Mutating a nanobody against a HEAT repeat protein

The target is a HEAT repeat domain-containing protein from Actinomycetes, possibly a single domain of it. The site is mostly helical, with hydrophobic side chains bordered by charged ones and an adjoining loop.

Target sequence: MAVNEELDNLSSKELHDRAVRLAARRGDVKYLWQLLTRIPAAEAAAGNLGESEADIKYVLPLLDDYIHAGDGAVAEQLRPFYLDYLLQHSE

Starting nanobody: EVQLVESGGGLVQPGGSLRLSCVGSGRTSLIILVGWYRQAPGQEPEFLARILLTTFTDYADSVKGRFTISRDLAKSTVYLQMDYLKPEDTAVYYCNAHLFRSGDEAWGQGTQVTVSS

Here is the predicted structure of the unmutated complex.
Amino acid sequence: MAVNEELDNLSSKELHDRAVRLAARRGDVKYLWQLLTRIPAAEAAAGNLGESEADIKYVLPLLDDYIHAGDGAVAEQLRPFYLDYLLQHSE
Amino acid sequence: EVQLVESGGGLVQPGGSLRLSCVGSGRTSLIILVGWYRQAPGQEPEFLARILLTTFTDYADSVKGRFTISRDLAKSTVYLQMDYLKPEDTAVYYCNAHLFRSGDEAWGQGTQVTVSS
């Protein structure tokens, strides 16, 4: 998939906010979960994030912090993941 | 799995405020995305607000600045604070939730909000 030059000019935070908002508006829980599990700290915990309710509870503060801020090194690392989603659903 | 119950609706004068509650029971820690919608008779459902986890919020333009969504994980409750209510806000208000693993939706039964001049 070719990267759209206009989207690629956006900051990582802008891409993050757009991708998260689009996924939330679409009810796209699968993408939201995939995004959250790619955070390095949550990724390590995601190997232990079973299907149990208790496991999710322990990582929620980290997920909330990331979703709210959406910047820094993690957001830079995730730029391709944001771009793919936005291009796939920009139609 | 998860059940949702809305409350807080009622009759209010124009310009007034109401706070709706959406109380969850069951496996509520699996709830990732919660939204508020409304439907007036003869109309299509209208999205109002949603919250991802506890901090990321999104609002419809029609209610931005007047409505505020928030979530209290300890109480398994999502709130919709509605200020400066207008007659056109009269509708049945519903909350809905999306769950992590299944992607299943849960809906509340609705709560009536009536704004009369």

All structures and binding outcomes here are computed predictions, not laboratory measurements. Each variant is compared with the baseline, the best design so far. Mutations are always in the binder, and the residues they contact are the target's. Numbering is sequential along each chain, rather than by an antibody scheme.

1. Q: In CDR2, the binder's Thr54 and Thr55 hydrogen-bond to Asp64, while Phe56 rests against Val20, Arg21 and Ile67. Would changing threonine 54, threonine 55 and phenylalanine 56 all to leucine give me a better binder? A: No, a worse one is predicted, with no reliable pose. Leucine side chains cannot hydrogen-bond to Asp64, which may matter, though the lost aromatic ring could also contribute.

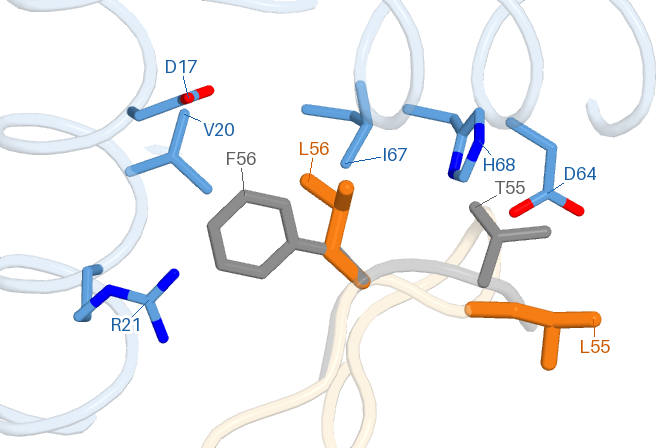
Phenylalanine 56 and threonine 55 to leucine, overlaid on the baseline pose near Val20, Asp64 and Ile67, with old side chains gray, new ones orange and target residues blue. Throughout, dashed lines are the polar contacts of just the one model drawn; only those that persist from model to model count as bonds in the text.

2. Q: Also in CDR2, binder Leu53 contacts Leu63 and Asp64, and Asp58 forms salt bridges with Arg21 and Arg25. Do leucine 53 to glycine, phenylalanine 56 to leucine and aspartate 58 to serine damage binding? A: They do; predicted binding suffers. The complex is too uncertain to read, but shrinking all three side chains plausibly leaves too little contact with the helices.

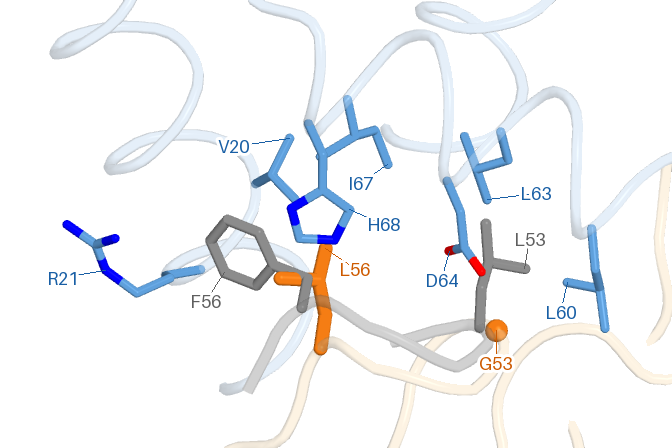
Phenylalanine 56 to leucine and leucine 53 to glycine, near Val20, Leu63 and Ile67.

3. Q: Binder Leu30 in CDR1 touches Ile56, Asp58 pairs with the two arginines, and His98 in CDR3 touches Val29. Which way do leucine 30 to arginine, aspartate 58 to valine and histidine 98 to tyrosine shift affinity? A: Upward; predicted affinity rises, and this becomes the baseline. Binder Val58 lies against Arg21, Ala24 and Arg25, Tyr98 reaches Gly27 as well as Val29, and Arg30 finds no steady partner. Arginine's hydrocarbon stem can accommodate a nonpolar neighbour, which may explain why the salt bridges are dispensable, but no mutation is tested alone.

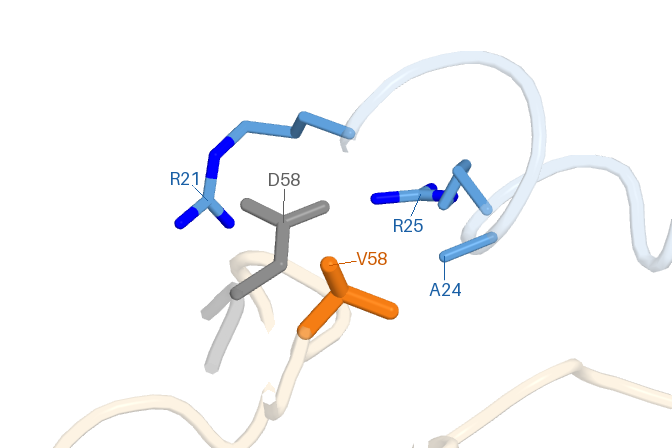
Aspartate 58 to valine, beside Arg21, Ala24 and Arg25.

4. Q: In CDR3, binder Tyr98 covers Gly27 and Val29, and Arg101 now leans on Trp33. Is binding worse or better with tyrosine 98 to histidine and arginine 101 to glycine? A: Neither; the prediction is about the same, so the baseline stays. The histidine keeps the Val29 contact and the glycine only grazes Trp33. Neither larger side chain appears essential here.

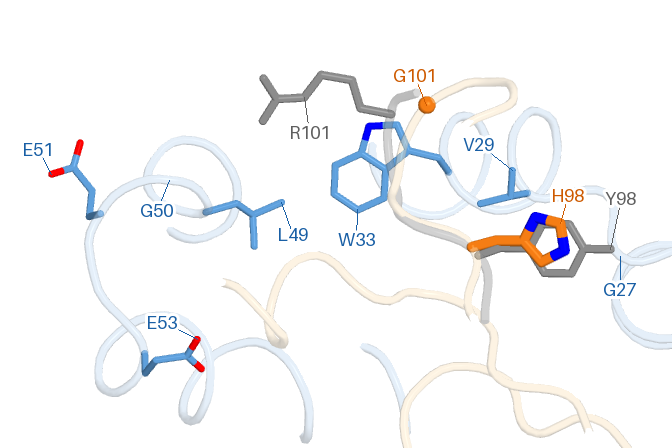
Arginine 101 to glycine and tyrosine 98 to histidine, near Gly27, Val29 and Trp33.

5. Q: Binder Ile32 in CDR1 contacts Val29, which Gly103 in CDR3 only brushes. Would ordering isoleucine 32 to phenylalanine with glycine 103 to leucine give me a better binder? A: Yes, a far better one is predicted, and both mutations are carried forward. The phenylalanine spans Val29, Leu32, Trp33 and Leu36, while the leucine settles against Trp33. Together they probably shield more of this hydrophobic patch from water.

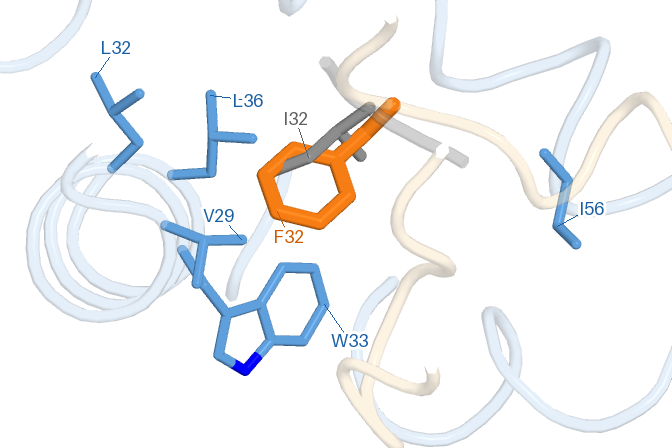
Isoleucine 32 to phenylalanine, among Val29, Leu32, Trp33 and Leu36.

6. Q: Binder Tyr59 in CDR2 hydrogen-bonds to Arg25 through its backbone, and Phe100 in CDR3 contacts Trp33, Leu60 and Leu63. Do tyrosine 59 to phenylalanine and phenylalanine 100 to histidine damage binding? A: They don't; predicted binding is stable, and the baseline is unchanged. The backbone bond survives, needing no tyrosine hydroxyl. The histidine touches Trp33 and Ile56, suggesting that position 100 need not reach the two leucines.

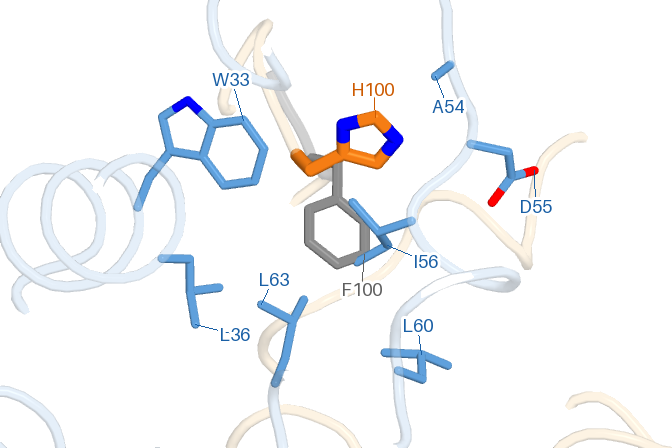
Phenylalanine 100 to histidine, near Trp33, Ile56, Leu60 and Leu63.

7. Q: Binder Leu52 in CDR2 contacts Leu32 and Ile67, Phe56 contacts Val20, Arg21, Ile67 and His68, and Tyr98 touches Val29. Which way do leucine 52 to glutamine, phenylalanine 56 to lysine and tyrosine 98 to glutamine move affinity? A: Downward; predicted affinity drops steeply, and no dependable pose emerges. Burying polar groups against largely nonpolar surfaces is a likely cost, and the lysine may also be repelled by Arg21.

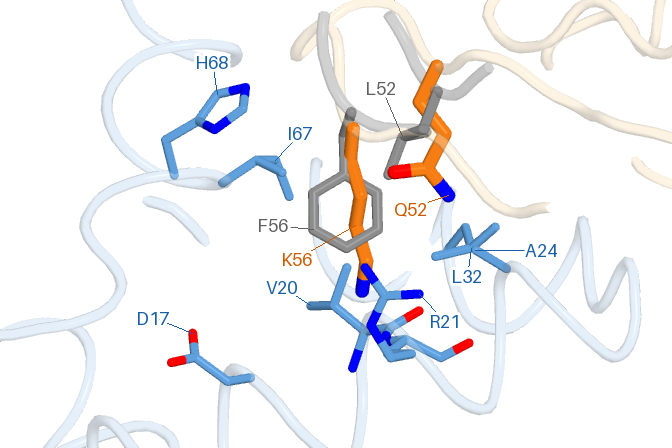
Phenylalanine 56 to lysine and leucine 52 to glutamine, overlaid on the baseline pose near Arg21, Leu32 and Ile67.

8. Q: Binder Arg50 in CDR2 hydrogen-bonds to the backbone of Ala24 and Arg25, while Phe56 and Phe100 cover their hydrophobic patches. Is binding worse or better with arginine 50 to glutamine, phenylalanine 56 to proline and phenylalanine 100 to leucine? A: Much worse, by prediction, with the binder's placement uncertain. Glutamine may be too short for those bonds, and proline both removes the aromatic ring and constrains the loop.

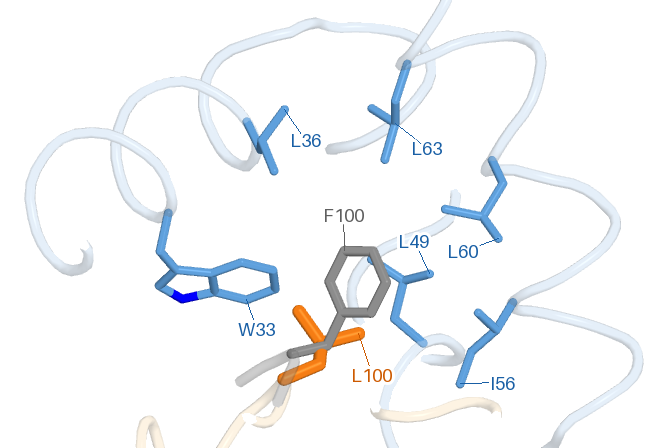
Phenylalanine 100 to leucine, overlaid on the baseline pose near Trp33, Leu60 and Leu63.

9. Q: In CDR2, binder Leu53 now nestles among Leu36, Leu63, Asp64 and Ile67, whereas Thr57 scarcely reaches Arg21. Would leucine 53 to glutamine with threonine 57 to isoleucine give me a better binder? A: No, a far worse one is expected, and the model finds no convincing pose. A polar amide in that mostly hydrophobic pocket is the likelier cause, although the isoleucine cannot be ruled out.

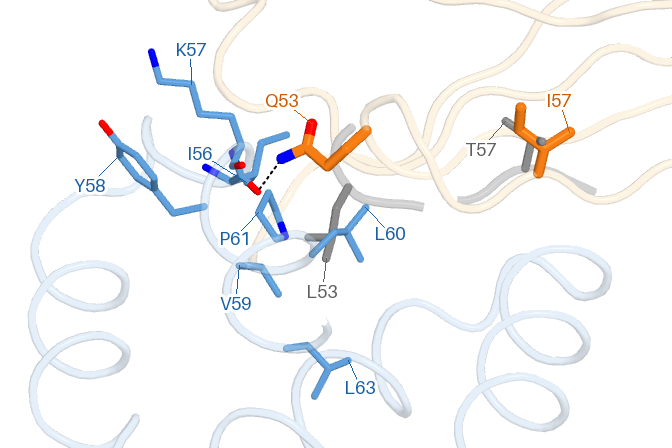
Leucine 53 to glutamine and threonine 57 to isoleucine, with target Ile56, Lys57, Leu60 and Leu63.

10. Q: Binder Ser29 in CDR1 hydrogen-bonds to Glu53, Arg50 holds the target backbone, and Phe100 contacts Trp33, Leu60 and Leu63. Do serine 29 to proline, arginine 50 to lysine and phenylalanine 100 to serine damage binding? A: They do; predicted binding suffers badly, leaving no trustworthy pose. Lysine keeps the charge but lacks arginine's forked hydrogen-bonding tip, and proline may distort CDR1. The serine's share cannot be separated here.

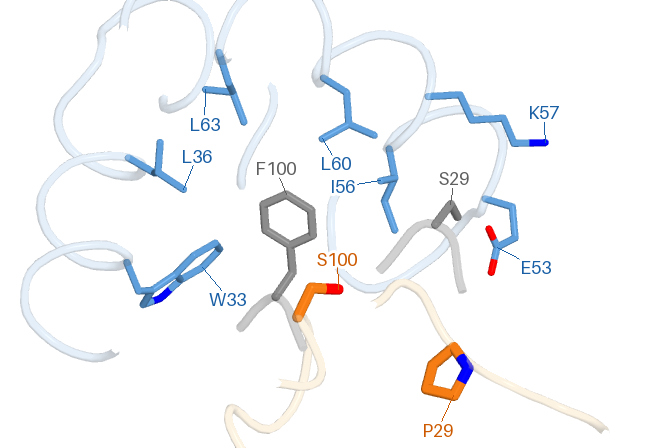
Phenylalanine 100 to serine and serine 29 to proline, overlaid on the baseline pose near Trp33, Glu53 and Ile56.

11. Q: Binder Arg30 now hydrogen-bonds to the Gly50 backbone and touches Ile56, Phe56 sits by Val20 and Ile67, and Leu103 meets Trp33. Which way do arginine 30 to valine, phenylalanine 56 to tryptophan and leucine 103 to phenylalanine shift affinity? A: Downward; predicted affinity falls. The valine loses the hydrogen bond, the tryptophan trades Arg21 for Asp17, and the new phenylalanine adds Val29 and Lys30. Binder Leu52 and Leu53 lose contact with Ile67 and Leu36 respectively, so the added bulk may disturb nearby packing.

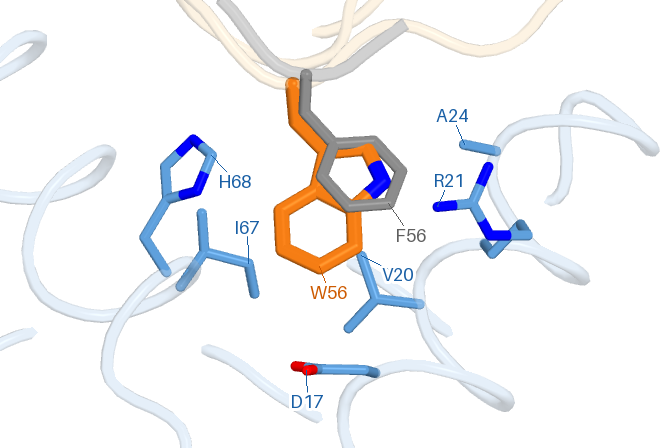
Phenylalanine 56 to tryptophan, near Asp17, Val20, Ile67 and His68.

12. Q: Binder Arg30 reaches Gly50 and Ile56, Phe56 spans Val20, Arg21, Ile67 and His68, and Thr57 skims Arg21. Is binding worse or better with arginine 30 to tyrosine, phenylalanine 56 to serine and threonine 57 to valine? A: Far worse, the model predicts. The tyrosine lies against Gly50, Glu53 and Ile56 without the hydrogen bond, the serine merely grazes Ile67, and the valine has no lasting contact. Uncovering the patch beneath the phenylalanine probably contributes.

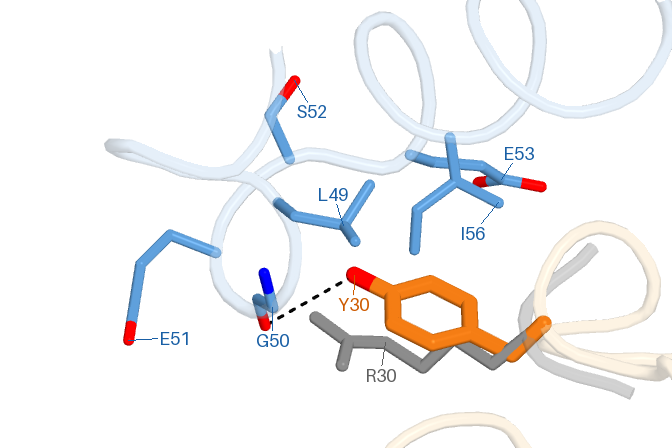
Arginine 30 to tyrosine, near Gly50, Glu53 and Ile56.

13. Q: Binder Leu52 fits against Leu32 and Ile67, the Tyr59 backbone bonds to Arg25, and Leu103 touches Trp33. Would leucine 52 to tyrosine, tyrosine 59 to leucine and leucine 103 to isoleucine give me a better binder? A: No, a much worse one is predicted, without a credible pose. Tyrosine may be too large for the space at position 52, though there are no contacts to confirm this.

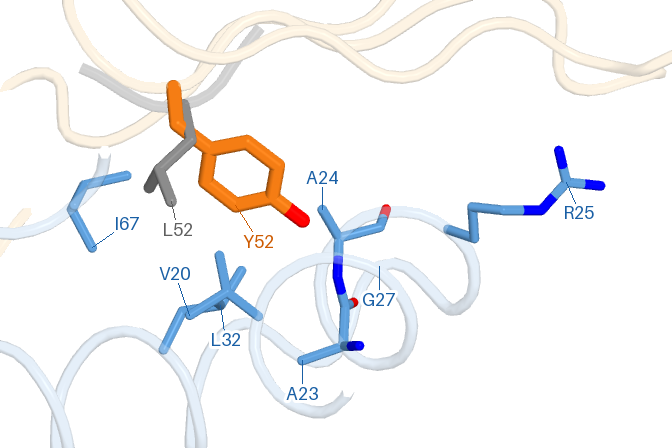
Leucine 52 to tyrosine, overlaid on the baseline pose near Ala24, Leu32 and Ile67.

14. Q: Binder Arg30 and Arg50 both hydrogen-bond to the target backbone, and Tyr98 rests on Val29. Do arginine 30 to glutamine, arginine 50 to histidine and tyrosine 98 to lysine damage binding? A: They do; predicted binding suffers severely, and the pose is unresolved. Histidine probably cannot reproduce arginine's reach to Ala24 and Arg25, and lysine brings a charge beside nonpolar Val29.

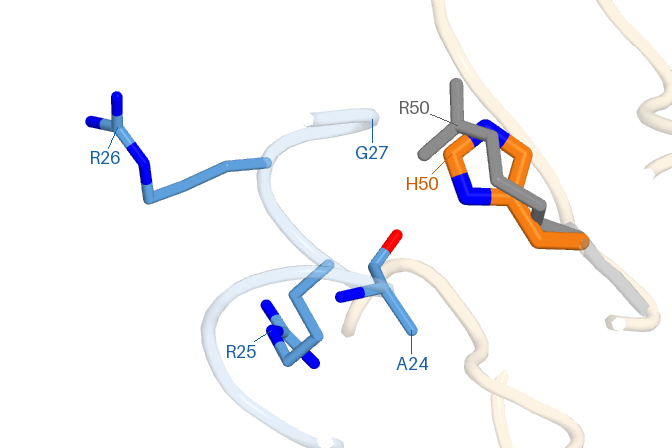
Arginine 50 to histidine, overlaid on the baseline pose near Ala24, Arg25 and Gly27.

15. Q: In CDR3, binder Leu99 has no steady partner, Phe100 contacts Trp33, Leu60 and Leu63, and Arg101 touches Trp33. Which way do leucine 99 to phenylalanine, phenylalanine 100 to serine and arginine 101 to glycine shift affinity? A: Upward; predicted affinity rises, making this the baseline. The serine touches Trp33 and hydrogen-bonds to the Ala54 backbone, the glycine brushes Trp33 and the neighbouring target loop, and the new phenylalanine still lacks a partner. Binder Arg27 gains a salt bridge to Glu53, and Arg30 bonds to the Ser52 backbone. Smaller side chains may let the target loop approach, which suggests that variant 10 owes its decline to its other mutations.

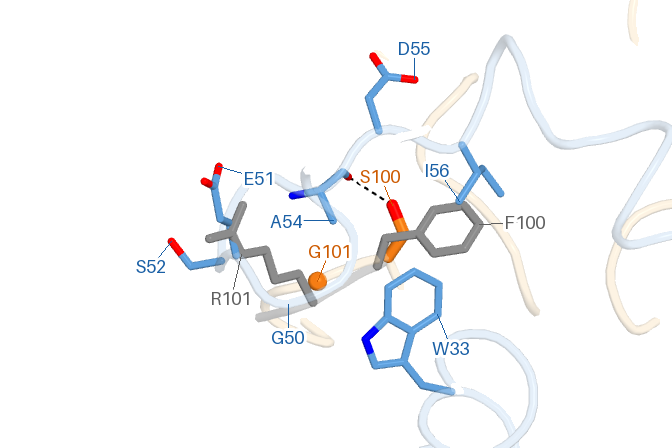
Phenylalanine 100 to serine and arginine 101 to glycine, near Trp33, Ser52 and Ala54.

16. Q: Binder Arg27 in CDR1 pairs with Glu53, Gly101 skims the target loop, and Ser102 shares a backbone hydrogen bond with Ser52. Is binding worse or better with arginine 27 to tyrosine, glycine 101 to tyrosine and serine 102 to histidine? A: Much worse in the prediction, with no secure pose. Tyrosine cannot keep the salt bridge, and two new rings in CDR3 may crowd the target loop.

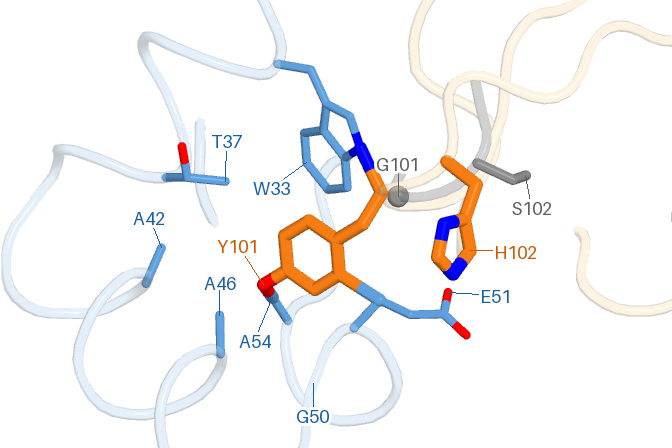
Glycine 101 to tyrosine and serine 102 to histidine, near Trp33, Glu51 and Ala54.

The best design is variant 15, which includes the mutations from variants 3 and 5. It is predicted to bind far better than the starting nanobody, with a confidently modelled interface.

Final nanobody: EVQLVESGGGLVQPGGSLRLSCVGSGRTSRIFLVGWYRQAPGQEPEFLARILLTTFTVYADSVKGRFTISRDLAKSTVYLQMDYLKPEDTAVYYCNAYFSGSLDEAWGQGTQVTVSS

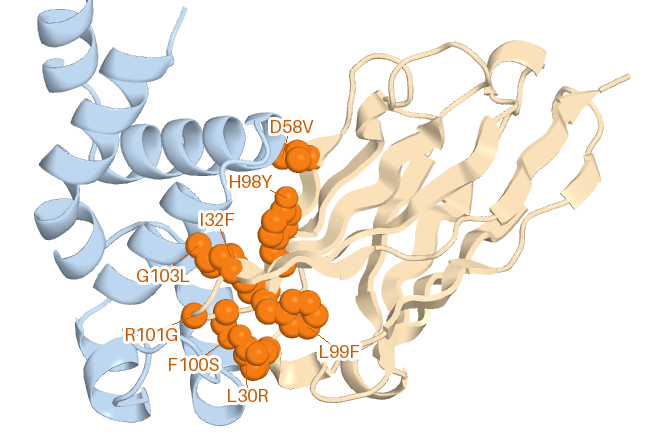
The final complex, with the target pale blue, the binder pale orange and side chains that differ from the start as orange spheres.

What does this target want from a binder? The predictions favor well-fitted hydrophobic side chains on its helices: binder Phe32 and Leu103 around Trp33, Leu52 and Leu53 against Ile67 and the nearby leucines, and Phe56 over Val20 and Arg21. Around these, they favor binder Arg50 bonding to the backbone of Ala24 and Arg25, Thr54 bonding to Asp64, and Arg27 and Arg30 pairing with Glu53. Valine suits binder position 58, position 98 accepts tyrosine or histidine, and small residues at 100 to 102 suit the target loop.

The predictions discourage polar replacements at binder positions 52, 53 and 56, larger rings at 52 and 56, and bulky rings at 101 and 102. Every variant replacing binder Arg50, Leu52, Leu53 or Phe56 is predicted to bind worse, but mutations always come in groups, so each single-position preference remains an inference.